# Reshaping a nanobody against a tail fiber assembly protein

The surface that this nanobody covered on its target, a tail fiber assembly protein, combined one face of a helix with neighboring loops rich in aromatic residues and a small part of a strand. All structures and binding outcomes described here were predicted by computer, and none was measured at the bench.

Target sequence: MAIYFKDGFYHDDFGGFVPKGAVEISEEKYVELLEGQAKGKQIIGDSTGNPVLVEPQPSPAHELKEGEWIISPSKLTALLNEQRAAVWEKIKQNGTIIYAVACM

Starting nanobody: QVQLQESGGGLVQAGGSLRLSCAASGNISIFLFIGWYRQAPGKEREFVAGIVLRRPRYADSVKGRFTISRDNAKNTVYLQMNSLKPEDTAVYYCAAQGPGGVGNYWGQGTQVTVSS

In silico complex, binder last:
């Protein structure tokens, strides 16, 4: 019975599918990864496909490149648009700003 | 899409026992991991006990005092906690991981308080 990693964890014992190219890891390594994740670290695949722990994602707009978290402009734009839409829905439910604009 | 519900927490005197339960909405026999973490105020969440594939594992601080078990027919995992100490006081979280992901499913937690 073995544990495999490819963008997620798998095992072959329950008639389960293991993706082509998945990397086998030991149970001890899997436990190490779970413990790091429980403390807030993130599990990602390295350049060889092995799972490793990295510092937690600083914000939803960050993505990991070459071991460093950097801001993705497209994710930042998407995050700001979601926040703007949520604020706009609250304004529409309260009706306050729409009336002010309509009076101008 | 798996929901976990803890129960069995409470207040107990040092030396006493409690049994925690974690009921899962999905089939626990397919999980790579199901088990328990705990977090005391001001401390990091720490592993307590879990079933990794089919083998129970325990943190050193609870070996010999805590026993993890599962009932696949009820989709439930139990943590029998004996010889409880004040340092066992924490919120206990059930956690599980199924195939295809890196994240855990988490329960909402159950408080365990051990008075001296």
């Amino acid at each position: 019975m073995a544990i495999y990693f490819k963008d997620g964890f798998y095992h072959d014992d329950f008639g389960g599918f293991v993706p082509k190219g998945a990397v086998e890891i030991s149970e001890e390594k899997y436990v190490e990864l779970l413990e790091g994740q429980a403390k807030g670290k993130q599990i990602i695949g390295d350049s060889t496909g092995n799972p490793v722990l990295v510092e937690p994602q600083p914000s939803p707009a960050h993505e990991l490149k070459e071991g460093e978290w950097i801001i993705s402009p497209s994710k930042l734009t998407a995050l700001l648009n979601e926040q703007r839409a949520a604020v706009w829905e609250k304004i529409k439910q309260n009706g306050t700003i729409i009336y002010a604009v309509a009076c101008m | 899409q798996v929901q976990l519900q803890e129960s069995g927490g409470g207040l107990v005197q040092a030396g006493g026992s409690l049994r925690l339960s974690c009921a899962a909405s999905g089939n626990i026999s397919i999980f790579l991991f199901i088990g328990w973490y705990r977090q005391a105020p001001g401390k990091e969440r720490e592993f307590v006990a879990g079933i990794v594939l089919r083998r129970p594992r325990y943190a050193d601080s609870v070996k010999g005092r805590f026993t993890i078990s599962r009932d696949n027919a009820k989709n439930t995992v139990y943590l029998q906690m004996n010889s409880l100490k004040p340092e066992d006081t924490a919120v206990y979280y059930c956690a599980a991981q199924g195939p295809g992901g890196v994240g855990n499913y988490w329960g909402q937690g159950t408080q365990v308080t051990v008075s001296s």

Of the nanobody's three binding loops, CDR1 set L32 and F33 around target Y30, while CDR2 reached the target's N-terminal region and its acidic D13 and E27. CDR3 ran along the backbone of target F9 and extended to target Q37. The nanobody framework also leaned on the helix, at target E35 and A38.

Each variant was built from, and compared with, the best design up to that point, called the baseline.

## 1. F33W + L53F

F33W + L53F ranked far worse than the starting design. In CDR1, F33 had rested against target Y30 and L34, while L53 in CDR2 had met target M1, I3 and H11. The variant could not be placed reliably on the target, so its contacts were unknown. Both edits added bulk, which made crowding a plausible cause, but neither could be singled out.

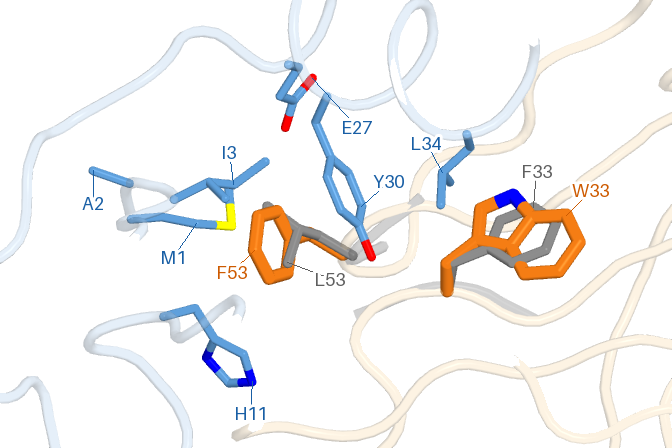
F33W + L53F near target I3, H11, Y30 and L34, with old side chains in gray, new ones in orange and target residues in blue. Dashes in these pictures mark polar contacts in a single prediction; the text counts only contacts that most of the models share.

## 2. G101E + V102I

Computed binding went up with G101E + V102I in CDR3, and this variant became the baseline. E101 kept glycine's backbone hydrogen bond to target F9. Like valine, I102 touched target F5 and I43 and bonded through its backbone to target Q37, although it no longer lay against F9. These contacts offered no clear reason for the gain.

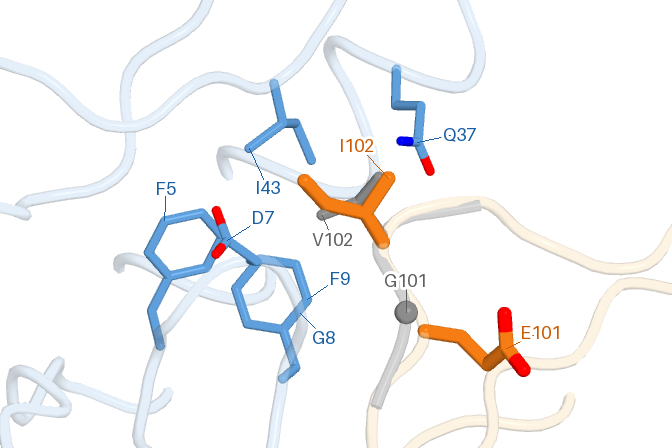
G101E + V102I beside target F5, F9, Q37 and I43.

## 3. N104M

The single CDR3 edit N104M ranked better and was carried forward. Asparagine had only grazed target L34 and Q37, whereas methionine settled against L34 and formed a backbone hydrogen bond to Q37. A longer, flexible, nonpolar side chain probably suited the helix's leucine better than a short amide did.

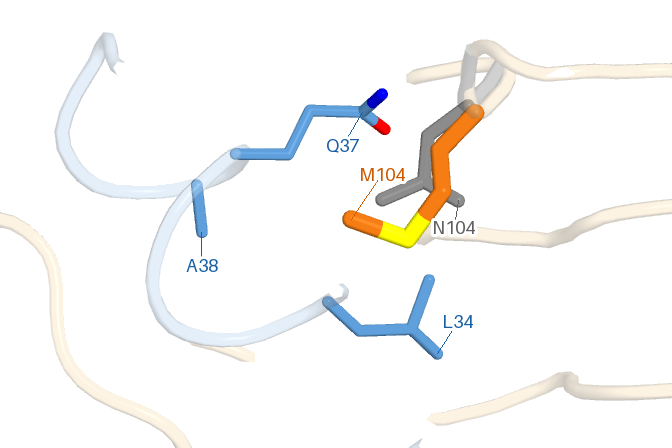
N104M with target L34, Q37 and A38.

## 4. F33R + L53I

With F33R + L53I, computed binding went down. R33 still met target L34 and added a salt bridge to target E35, but gave up phenylalanine's contact with target Y30. I53 exchanged target M1 for E27 and Y30. Losses elsewhere included a salt bridge between framework E44 and target K39. The missing aromatic ring may have mattered, though the paired edits left that unsettled.

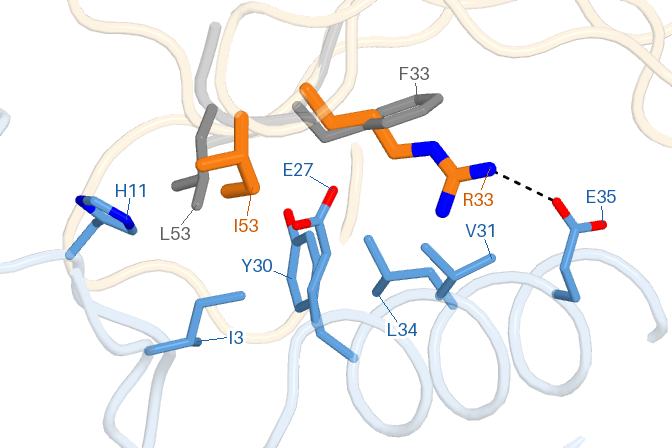
F33R + L53I among target H11, E27, Y30, L34 and E35.

## 5. F33I + I102D

Combining F33I + I102D sent computed binding sharply down. No dependable bound arrangement emerged. The edits removed the ring that had faced target Y30 and L34 and put a negative charge where isoleucine had met the nonpolar target F5 and I43. Either change, or both, could have been responsible.

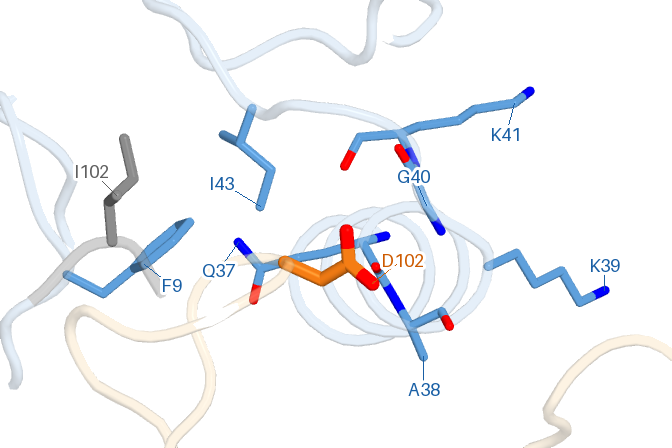
I102D near target F9, Q37 and I43, with the variant laid onto the earlier design's pose.

## 6. S29I

S29I in CDR1 ranked about level with the baseline and was not kept. Isoleucine made a nonpolar contact with target F14, which serine had hardly reached. An added contact alone was evidently not enough to improve the design.

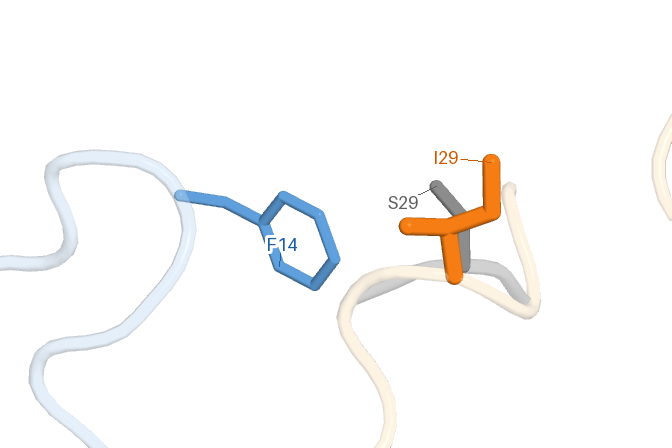
S29I next to target F14.

## 7. L32Y + M104L

The variant L32Y + M104L ranked worse. Y32 retained leucine's contacts with target F9, Y10, H11 and Y30, reached target F14 and hydrogen-bonded to the backbone of H11. L104 made the same contacts as methionine. In CDR2, V52 gained target V31 and L53 lost target M1. The contacts did not explain the decline, though the larger residue at 32 may have fitted less comfortably.

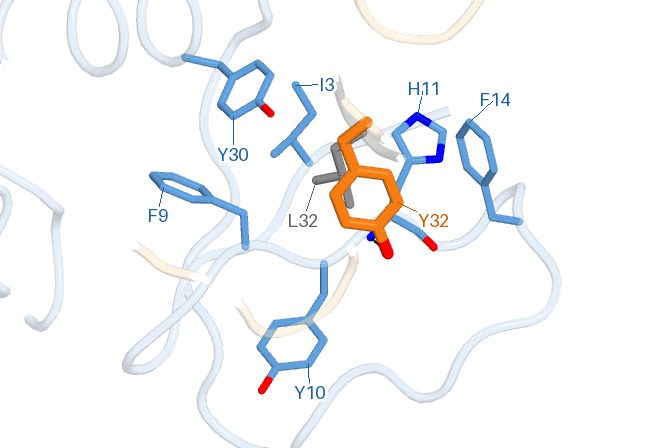
L32Y among target F9, Y10, H11, F14 and Y30.

## 8. F31M + R54N

Computed binding barely moved with F31M + R54N, so the baseline stood. CDR1 position 31 had no lasting target contact with either side chain, and N54 in CDR2 lay against target F14 as arginine had. Contacts shifted at binder L53 and I102 without apparent net effect.

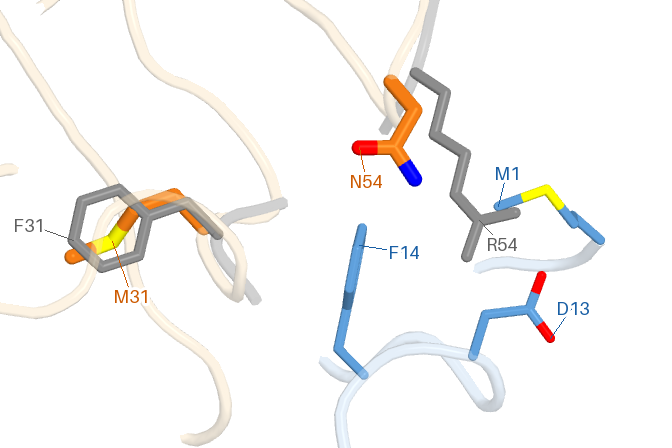
F31M + R54N with target M1, D13 and F14.

## 9. Q97N + G103N

Q97N + G103N, both in CDR3, ranked better and became the baseline. The shorter N97 preserved the hydrogen bond to target Y30 while giving up glutamine's packing against target F9 and Y30. N103 hydrogen-bonded to target Q37, which glycine had only brushed. Amides can both donate and accept hydrogen bonds, so this pairing may have helped, but the gain belonged to the two edits together.

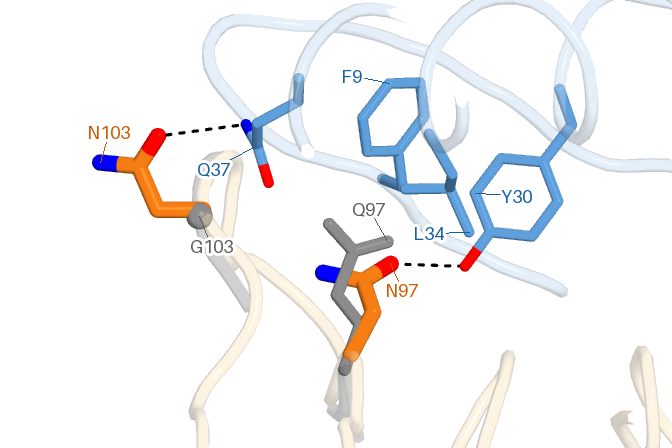
Q97N + G103N beside target F9, Y30, L34 and Q37.

## 10. L53V + N97I

A large drop in computed binding followed L53V + N97I. V53 kept target I3 and H11 and added target M1 and F14. I97 touched target L34, but its hydrocarbon side chain could not hydrogen-bond to target Y30. Binder F33 also lost Y30, and binder M104 lost target A38. Disruption around the tyrosine was a likely cause, although neither edit was tested alone.

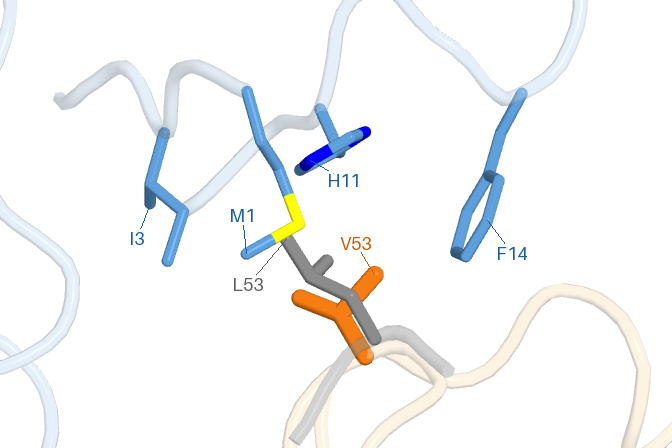
L53V with target M1, I3, H11 and F14.

## 11. R54H + N103D

R54H + N103D left the ranking essentially unchanged and was set aside. H54 replaced the salt bridge to target D13 with a hydrogen bond and stayed against target F14. D103 still bonded to target Q37. Both positions kept their polar partners, which probably made the changes in charge tolerable.

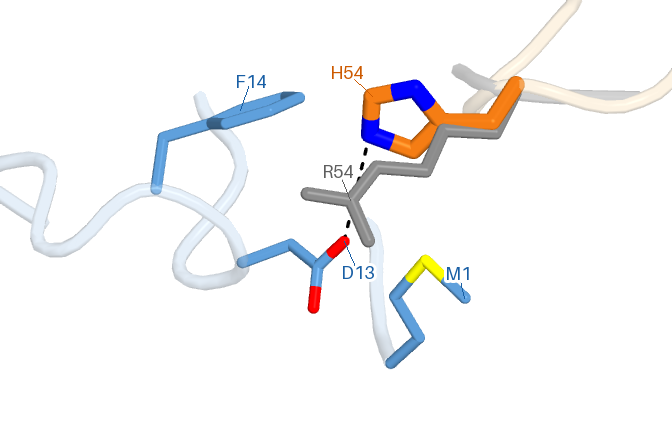
R54H near target D13 and F14.

## 12. L32F + G98D

Computed binding went down for L32F + G98D. F32 touched the same target residues as leucine, while D98 in CDR3 lost glycine's faint contact with target F9. In CDR2, L53 parted from target H11 and R57 lost a salt bridge to target E28. A bulkier ring or the loss of a flexible glycine may have shifted the loops.

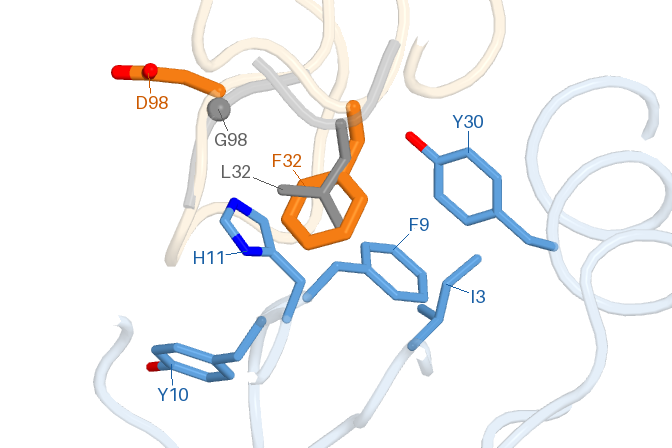
L32F + G98D with target F9, Y10, H11 and Y30.

## 13. V52H + I102S

The pair V52H + I102S ranked much like the baseline and was not adopted. H52 in CDR2 stayed on target Y30 and traded target E27 for V31. S102 lost the nonpolar contacts with target F5 and I43 but kept the backbone bond to target Q37. This suggested that isoleucine's side chain was dispensable, unless the histidine compensated.

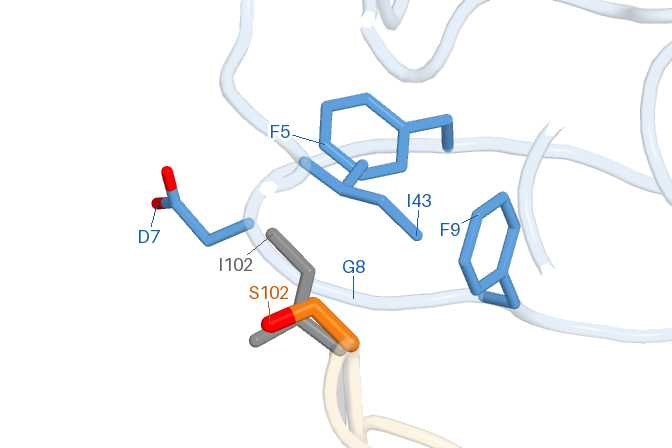
I102S beside target F5, F9 and I43.

## 14. I102N + N103P

I102N + N103P made no appreciable difference to computed binding, and the baseline remained. N102 replaced nonpolar packing with hydrogen bonds to target Q37 and to the backbone of target D7 and I43. P103 rested against Q37 instead of bonding to it. The new polar contacts may have offset the losses, which included binder M104's contact with target A38.

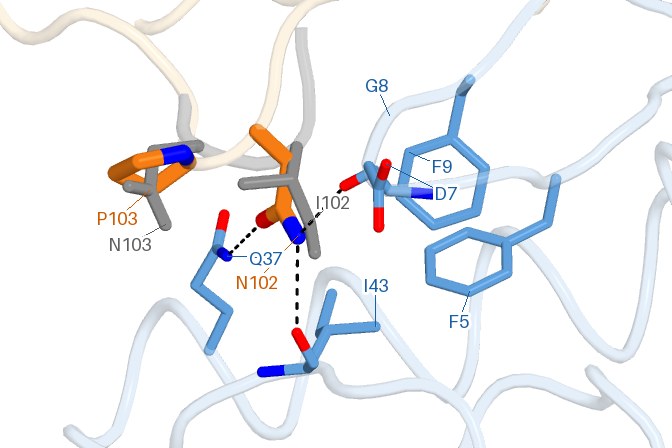
I102N + N103P among target F5, D7, Q37 and I43.

## 15. I102R + M104D

Against the baseline, I102R + M104D ranked worse. R102 left target F5 and I43 and merely skimmed target D7, while D104 left target L34 and A38. Binder positions 102 to 104 all lost their hydrogen bonds to target Q37, and binder E101 lost its backbone bond to target F9. Placing a charge against the nonpolar helix patch may have dislodged this stretch of CDR3.

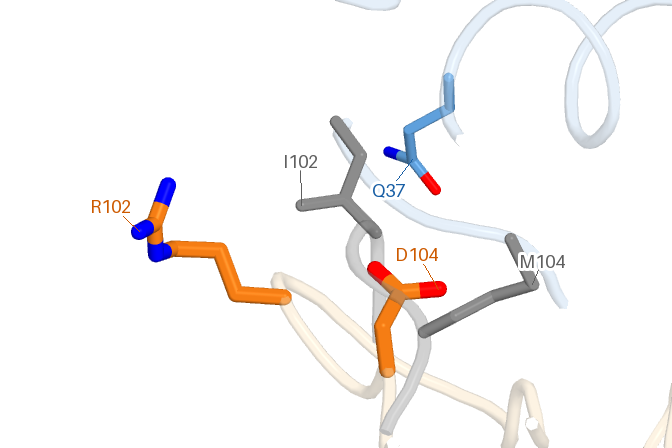
I102R + M104D near target Q37, with the old binder laid onto the new pose.

## 16. R54K + I102R

Computed binding held steady with R54K + I102R, which was not carried forward. K54 preserved the salt bridge to target D13 and the contact with target F14, and added target M1. This time R102 lay against target F5 and I43, kept the backbone bond to target Q37 and also bonded to the backbone of I43. Its acceptance here pointed to M104D, alone or in combination, as the likelier problem in the previous variant.

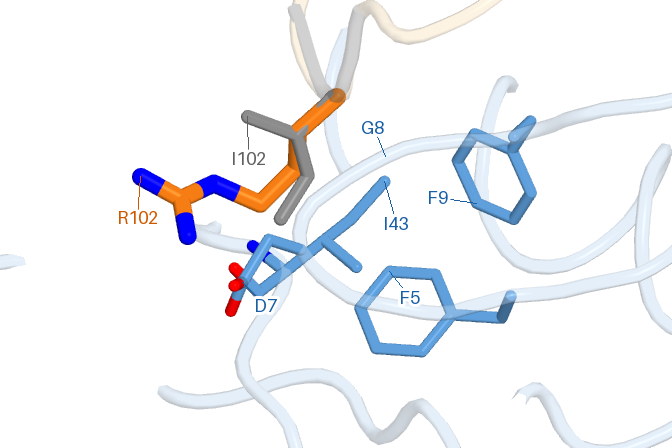
I102R with target F5, D7 and I43.

## 17. E101R

E101R ranked on a par with the baseline, which kept its glutamate. The hydrogen bond to target F9 survived the charge reversal. Because it joined two backbones, the side chain probably had little part in it.

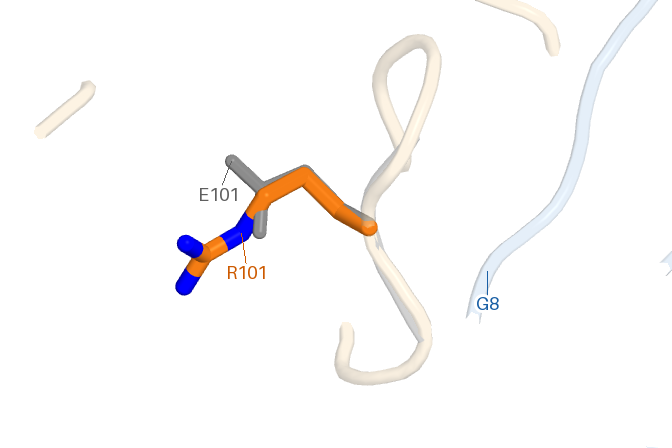
E101R next to target G8.

## 18. V52F

No clear change in computed binding came from V52F, and valine stayed. Like histidine earlier, phenylalanine touched target Y30 and V31 in place of E27 and Y30. This part of the helix apparently had room for a ring but did not reward one.

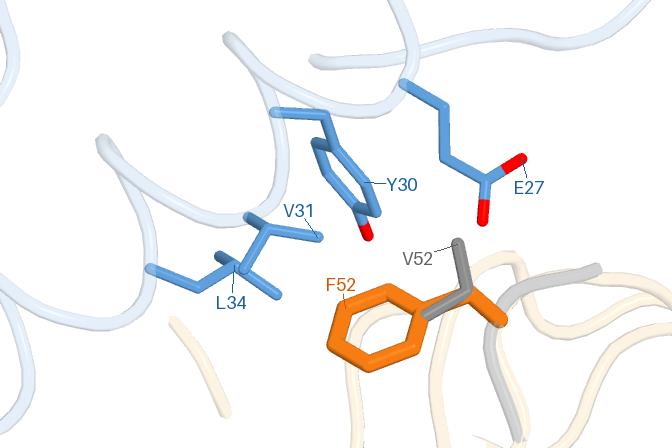
V52F beside target E27, Y30 and V31.

## 19. S29R + E101F

S29R + E101F ranked about the same as the baseline and did not replace it. R29 found no stable partner, where serine had scarcely touched target F14. F101 maintained the backbone bond to target F9, again suggesting that this position worked through its main chain.

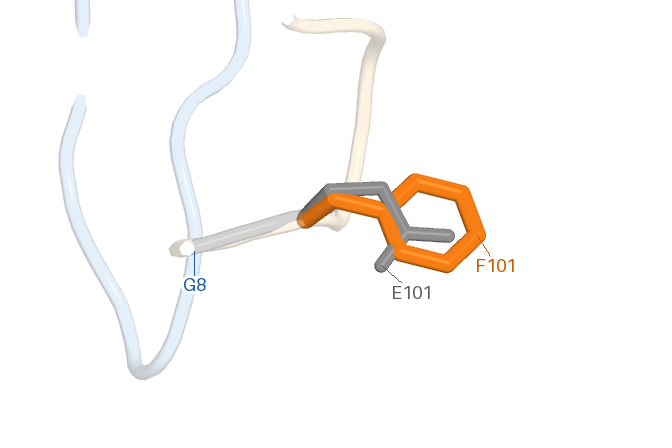
E101F near target G8.

## The resulting design

The best design was variant 9, which carried Q97N + G101E + V102I + G103N + N104M, all in CDR3. It ranked far better than the starting nanobody, and its interface was predicted with confidence.

Final nanobody: QVQLQESGGGLVQAGGSLRLSCAASGNISIFLFIGWYRQAPGKEREFVAGIVLRRPRYADSVKGRFTISRDNAKNTVYLQMNSLKPEDTAVYYCAANGPGEINMYWGQGTQVTVSS

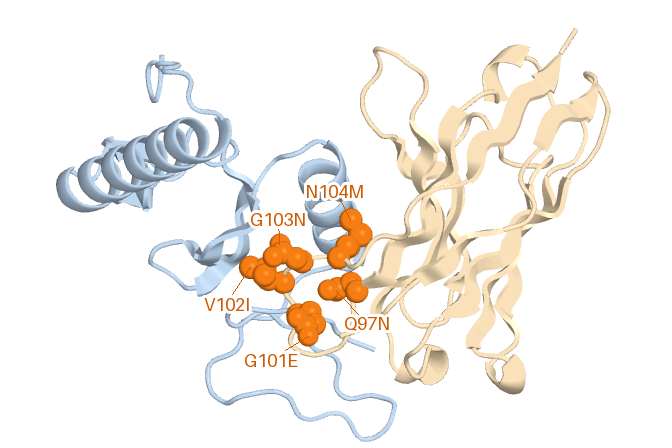
The whole final complex, with the target in pale blue, the binder in pale orange and side chains that differ from the start as orange spheres.

## What this target wanted from a binder

The predictions favored a close fit around target Y30, with leucine at binder position 32, phenylalanine at 33 and a hydrogen-bonding amide at 97. Every variant that changed L32, F33 or the CDR2 residue L53 ranked worse, although each also carried another edit.

In CDR3, they favored a backbone that paired with target F9 at binder positions 100 and 101 and bonded to target Q37 at 102 and 104. Methionine at 104, lying against target L34 and A38, was the only edit that raised computed binding by itself. A small polar residue at 103 could add a bond to Q37, though that bond did not appear essential.

Binder positions 29, 52, 54 and 101 accepted varied side chains, as did 102 in variants that held on to target Q37. The predictions argued against larger rings at 32 or 33, removal of the ring at 33, a nonpolar residue at 97 and an acidic one at 104.